Side-chain swaps in a minibinder for HPr

The target is the bacterial phosphocarrier protein HPr, and the binder is a 90-residue miniprotein. Every structure and outcome here reflects a computer model's view of the interface, not a laboratory measurement.

Target sequence: MVSKELVLTNAQGFHMRPASVFATAMGKYSCDVTIKFNGNQYNAKSLLNIIAACIKCGSDIEIVCDGADENEALAEATQLIESGLGE

Starting binder: SDFPPDVSEAELRRFLRFLIRRVQPEVDRVFLAYLRENADGPYAESLRRDPAFRRLVARVQRDMAGVFSPAKVRALFDAHLRRTLPPAPQ

Predicted complex (target, then binder):
């Protein structure tokens, strides 16, 4: 299990378009990918889960990956969030 | 025409929990397919007209009968979309 704390910088938060980019990218990994935010946990492979979290611009989140390809998943998750998820 | 019902945070949370528990794969499929086909979107008005989305709303209205009225379910979807989609471009 590996994890990293990141800051979401998207001006409109983790809304439907960046959430779709993230969920689609994480869906190719076999490991569990979880977003921790405000004491709650959200399945990062599900668009509905991510947008239900209502993560706003500037929020601190934790990405947790647990499984065989956890290092690869965390590396891509980090790159996607730090690059602005296509925005 | 009728005013949409008021939506509270508690009602929206209950609604989203239902979506996650009962219809998450269908919701994800409908929204992801819409986003793939609408590169400049998503937009609440155009998603609302999407046939697959309208079928999803109708299914949820039926499955939540006795919990929320059909109008309330539409208002809850609208509240969720307003929170998660940018407005349409000019």
């Amino acid at each position: 299990m590996v994890s990293k704390e990141l800051v979401l910088t998207n001006a409109q938060g983790f809304h439907m378009r960046p959430a779709s980019v993230f969920a689609t990218a994480m869906g190719k990994y076999s490991c569990d990918v979880t977003i921790k935010f405000n004491g709650n946990q959200y399945n990062a492979k599900s668009l509905l889960n991510i947008i239900a979290a209502c993560i706003k611009c500037g929020s601190d989140i934790e990405i947790v990956c647990d499984g065989a390809d956890e290092n690869e998943a965390l590396a891509e998750a980090t790159q996607l969030i730090e690059s602005g998820l296509g925005e | 025409s009728d005013f949409p019902p008021d939506v509270s945070e508690a009602e929206l949370r209950r609604f989203l929990r239902f979506l996650i528990r009962r219809v998450q794969p269908e919701v994800d499929r409908v929204f992801l397919a819409y986003l793939r086909e609408n590169a400049d979107g998503p937009y609440a008005e155009s998603l609302r007209r999407d046939p697959a989305f309208r079928r999803l709303v109708a299914r949820v209205q039926r499955d939540m009968a006795g919990v929320f009225s059909p109008a309330k379910v539409r208002a809850l979807f609208d509240a969720h979309l307003r929170r998660t989609l940018p407005p349409a471009p000019q």

The binder's first helix supplies most of the interface. Its L19, I20 and V27 gather around target L48, its F31 lies against target M16, L47 and I51, and its Q24 and D28 hydrogen-bond near target S46. The following loop meets target R17, while the end of helix 4 reaches target M16 and I51. Below, residues belong to the binder unless marked as the target's, and each round is made on, and compared with, the running best.

Round 1. Is binding stronger or weaker with P86→K? Prediction: neither, about equal. This loop proline only grazes target H15, whereas lysine rests against it. The added contact brings no clear gain, so proline stays.

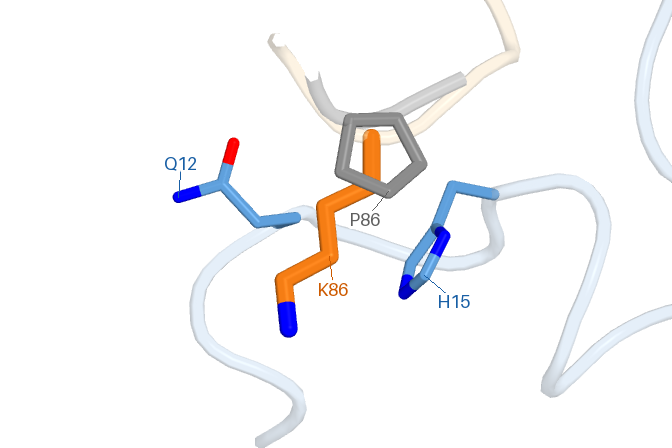
P86→K near target Q12 and H15, with the old side chain gray, the new one orange and target residues blue. Only one of the repeated predictions is pictured each time, with dashes for its possible hydrogen bonds; the text follows the consensus of the predictions, so the two can differ.

Round 2. Does T84→S reduce the binder's hold? Prediction: no, the hold is about the same. In helix 4, serine gives up threonine's contact with target I51 and leans on target M16, while P86 settles against target H15. The main-chain hydrogen bond to target M16 survives, which may explain the tolerance. Threonine stays.

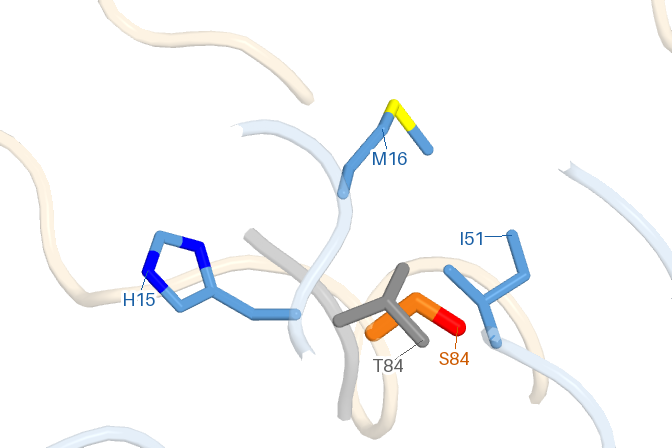
T84→S with target H15, M16 and I51.

Round 3. What's the verdict on L19→F? Prediction: very unfavourable, with much weaker binding. Leucine in helix 1 nestles against target L48, but with phenylalanine the model finds no reliable docking. The rigid ring may be too bulky here. Leucine stays.

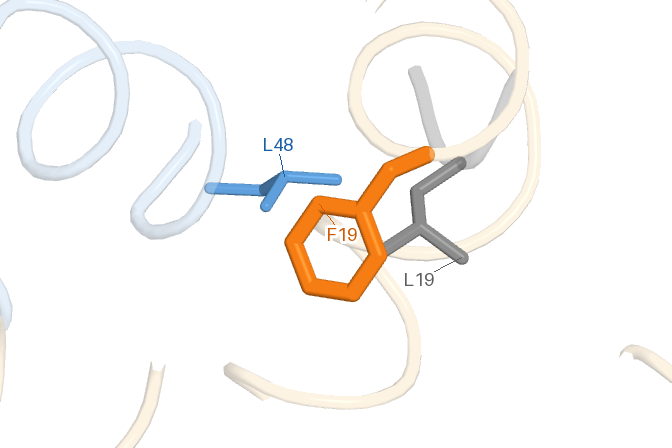
L19→F beside target L48, overlaid on the earlier design's pose.

Round 4. With L81→E, would the binder hold on more firmly? Prediction: no, far less firmly. This helix 4 leucine only brushes target M16, yet the variant's placement becomes uncertain. So small a contact hardly explains that; perhaps a charge disturbs the binder's own hydrophobic packing. The swap is dropped.

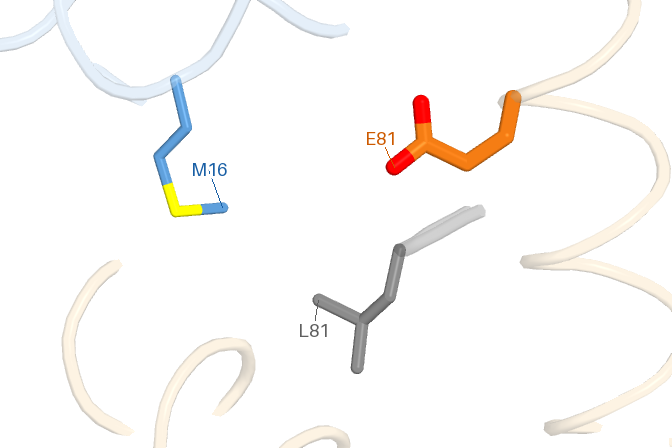
L81→E near target M16, superimposed on the earlier pose.

Round 5. After F31→V, does the binder bind more or less avidly? Prediction: much less avidly. The helix 1 phenylalanine spans target M16, L47 and I51, and valine yields no dependable complex. It is probably too short to cover that hydrophobic patch. Phenylalanine stays.

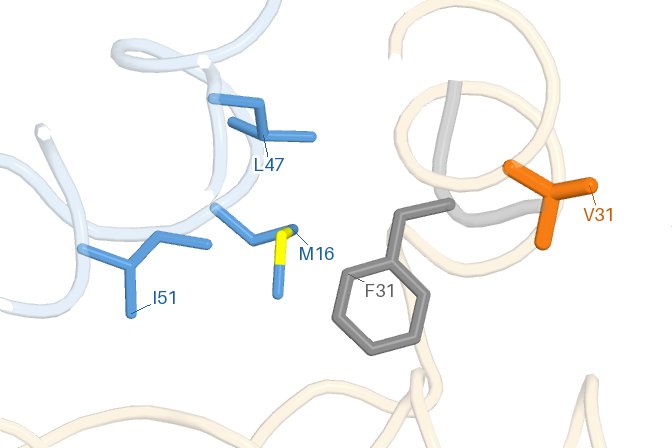
F31→V with target M16, L47 and I51.

Round 6. Does Y43→N weaken the interaction? Prediction: no, it tightens greatly. Neither residue at this loop position keeps a steady contact with the target, so contacts do not explain the gain. Asparagine might better suit the shape of the loop that approaches target R17. This variant becomes the running best.

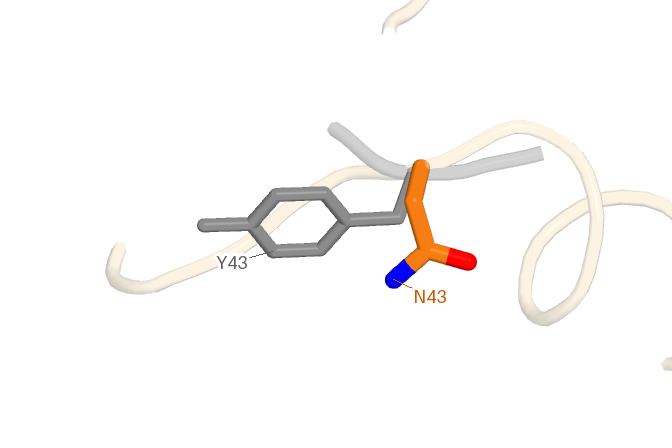
Y43→N, with no target residue near enough to draw.

Round 7. Stronger or weaker: which describes L19→F together with L32→V? Prediction: much weaker. The two helix 1 leucines normally touch the target, L19 at its L48 and L32 at its S20 and L47, but the variant has no trustworthy pose. L19→F was already very damaging alone, so this says little about valine. Neither is kept.

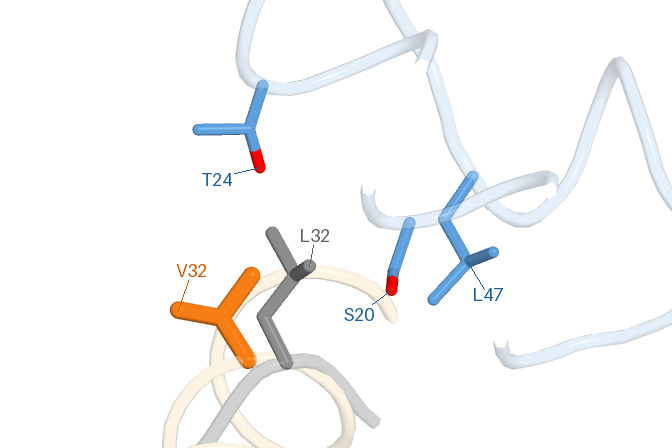
L32→V with target S20, T24 and L47, laid onto the earlier pose.

Round 8. Do V23→F and L35→M loosen the hold? Prediction: no, it becomes firmer. Both lie in helix 1, where position 23 has no lasting target contact before or after. Leucine 35 touches only target M16, while the longer, flexible methionine also reaches target R17 and S20. Meanwhile D28 stops resting on target L47. Methionine's reach is a plausible cause, but neither swap is tested alone. Both join the running best.

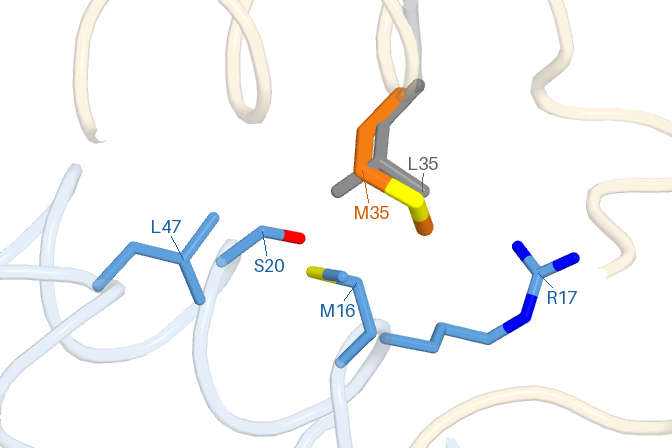
L35→M with target M16, R17, S20 and L47.

Round 9. How does L85→M fare? Prediction: unfavourably, with weaker binding. Either loop residue lies against target M16, but with methionine, neighbouring T84 loses its packing on that residue and its side-chain hydrogen bond to that residue's backbone. Branched leucine may seat this segment better, and it stays.

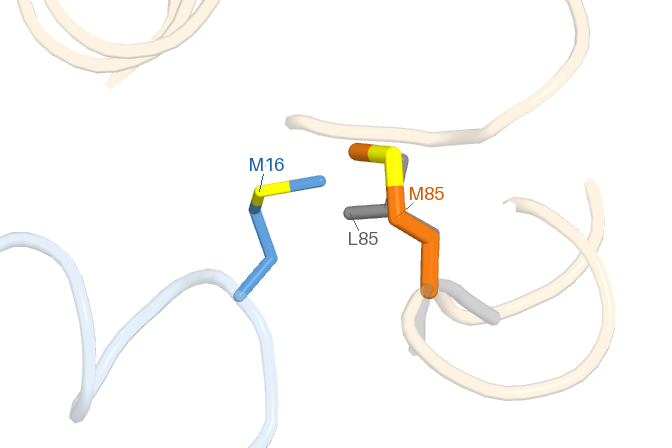
L85→M beside target M16.

Round 10. Would L19→S give a firmer grip? Prediction: no, a looser one. Small, polar serine scarcely reaches target L48, which leucine packs against. Together with round 3, this suggests a need for a medium-sized hydrophobic side chain. Leucine stays.

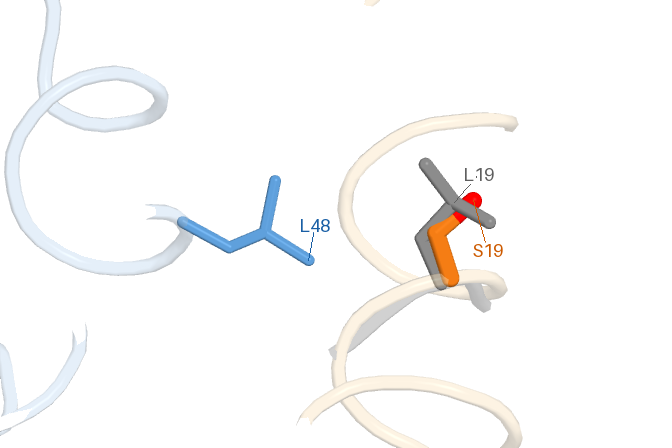
L19→S beside target L48.

Round 11. Is binding more or less avid after T84→N? Prediction: apparently neither. Asparagine lacks threonine's side-chain hydrogen bond to the backbone of target M16, but keeps the main-chain bond and the packing there, and also touches target I51. These changes may offset each other. Threonine stays.

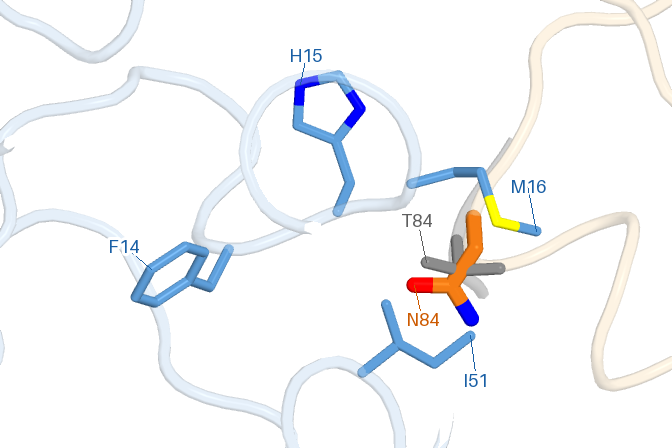
T84→N with target F14, H15, M16 and I51.

Round 12. Does H80→L weaken the interaction? Prediction: no, it tightens. Both residues sit against target I51 from helix 4, so the partner is unchanged. Nonpolar leucine probably matches an isoleucine surface better than histidine, whose polar ring is costly to bury. The swap enters the running best.

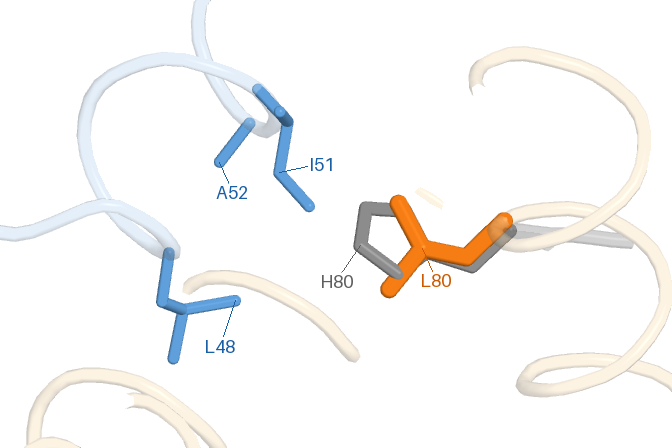
H80→L with target L48, I51 and A52.

Round 13. Is binding stronger or weaker with L19→Y and T84→Y? Prediction: far weaker. Tyrosine 19 loses steady contact with target L48. Tyrosine 84 touches target H15, M16 and I51 and hydrogen-bonds to the backbone of target I51, but threonine's bonds to target M16 vanish. Helix 1 contacts change too: Q24 moves from target S46 to L48, I20 leaves target N49, and F31 leaves target I51. A ring at 19 is suspect after round 3, though the blame cannot be divided. Both swaps are dropped.

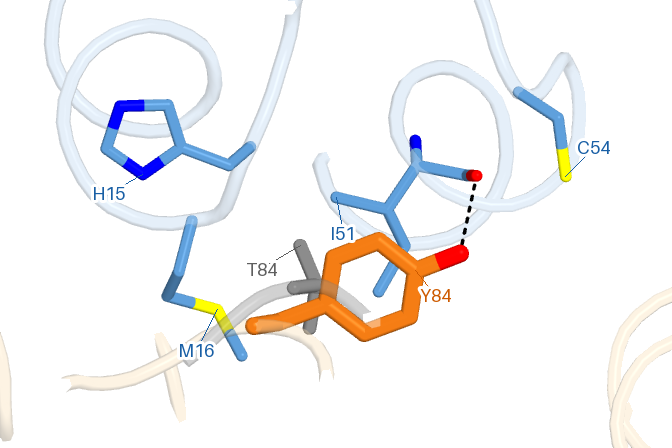
T84→Y with target H15, M16, I51 and C54.

Round 14. Does D28→S reduce the hold? Prediction: yes, it is reduced. Like aspartate, this helix 1 serine hydrogen-bonds to target S46 and the backbone of target L47 and L48, but it no longer packs against target S46. Q24 also switches its hydrogen bond from target N49 to S46. A negative charge probably suits the backbone NH groups at the start of this target helix better than a hydroxyl does. Aspartate stays.

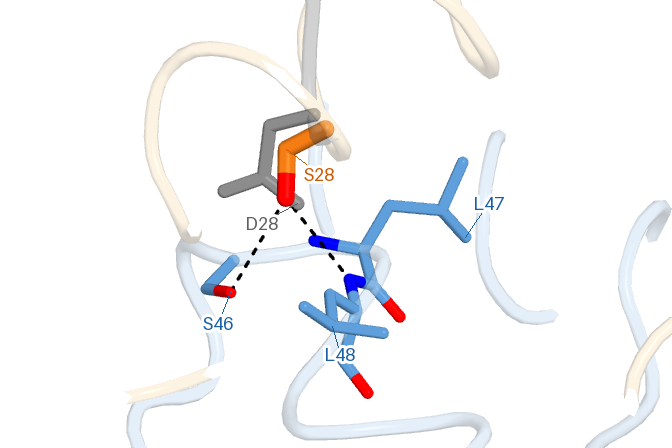
D28→S with target S46, L47 and L48.

Round 15. What's the verdict on F31→I with L32→V? Prediction: unfavourable, with weaker binding. Isoleucine keeps target M16 and L47 but misses target I51, and valine keeps target L47 but misses target S20. T84 also loses its side-chain bond to target M16. The smaller side chains seem to cover too little surface, though their effects cannot be separated. Neither is kept.

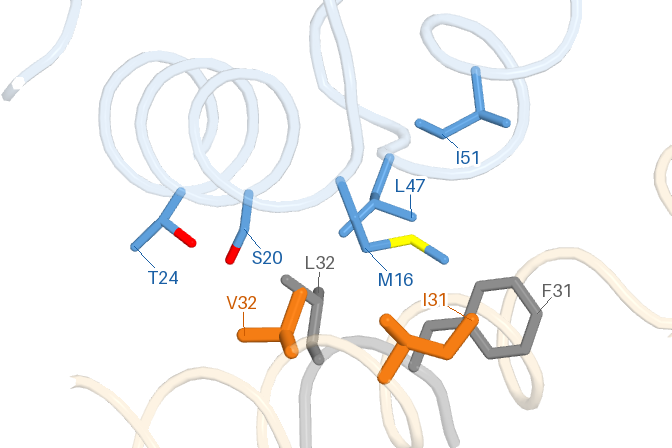
F31→I and L32→V with target M16, S20, T24, L47 and I51.

Round 16. With L47→F in the binder's helix 2, would it hold on more firmly? Prediction: no, about as firmly as before. Both side chains merely skim target M16. T84 again loses its side-chain hydrogen bond, suggesting that this bond alone does not account for the outcomes of rounds 9 and 15. Leucine stays.

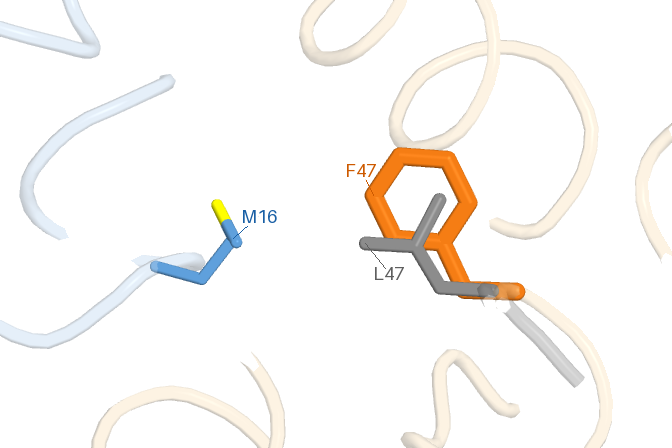
The binder's L47→F near target M16.

The overall best is the round 12 design, carrying V23→F, L35→M, Y43→N and H80→L. It has a confidently modelled interface and is predicted to bind far better than the start.

Final binder: SDFPPDVSEAELRRFLRFLIRRFQPEVDRVFLAYMRENADGPNAESLRRDPAFRRLVARVQRDMAGVFSPAKVRALFDALLRRTLPPAPQ

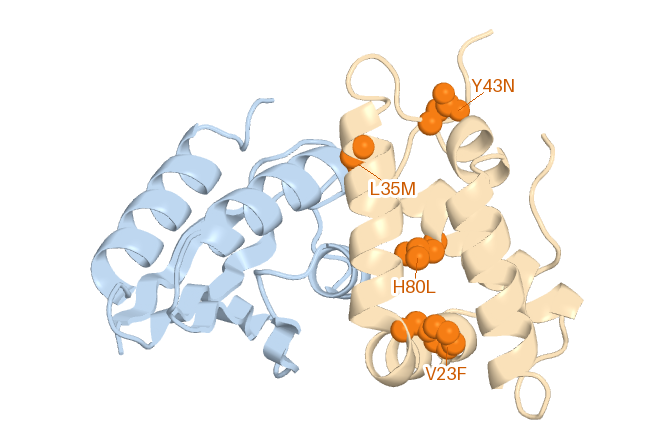
The final complex, with the target pale blue, the binder pale orange and side chains that differ from the start as orange spheres.

What does HPr want from a binder? The predictions favor hydrophobic cover for target M16, L47, L48 and I51. That means a large ring at binder position 31 and leucine at 19, 80 and 85, with leucine also retained at 32. Beside this patch, they favor aspartate at 28, bonded to target S46 and the adjoining backbone. Position 84 accepts threonine, serine or asparagine, all of which preserve its main-chain bond to target M16. Methionine at 35 is favored as a pair with phenylalanine at 23, and asparagine at 43 brings a large predicted gain without steady target contact.

The predictions argue against rings or serine at 19, smaller side chains at 31, serine at 28, glutamate at 81 and methionine at 85. The swaps tried at the binder's edge positions 47 and 86 make little computed difference.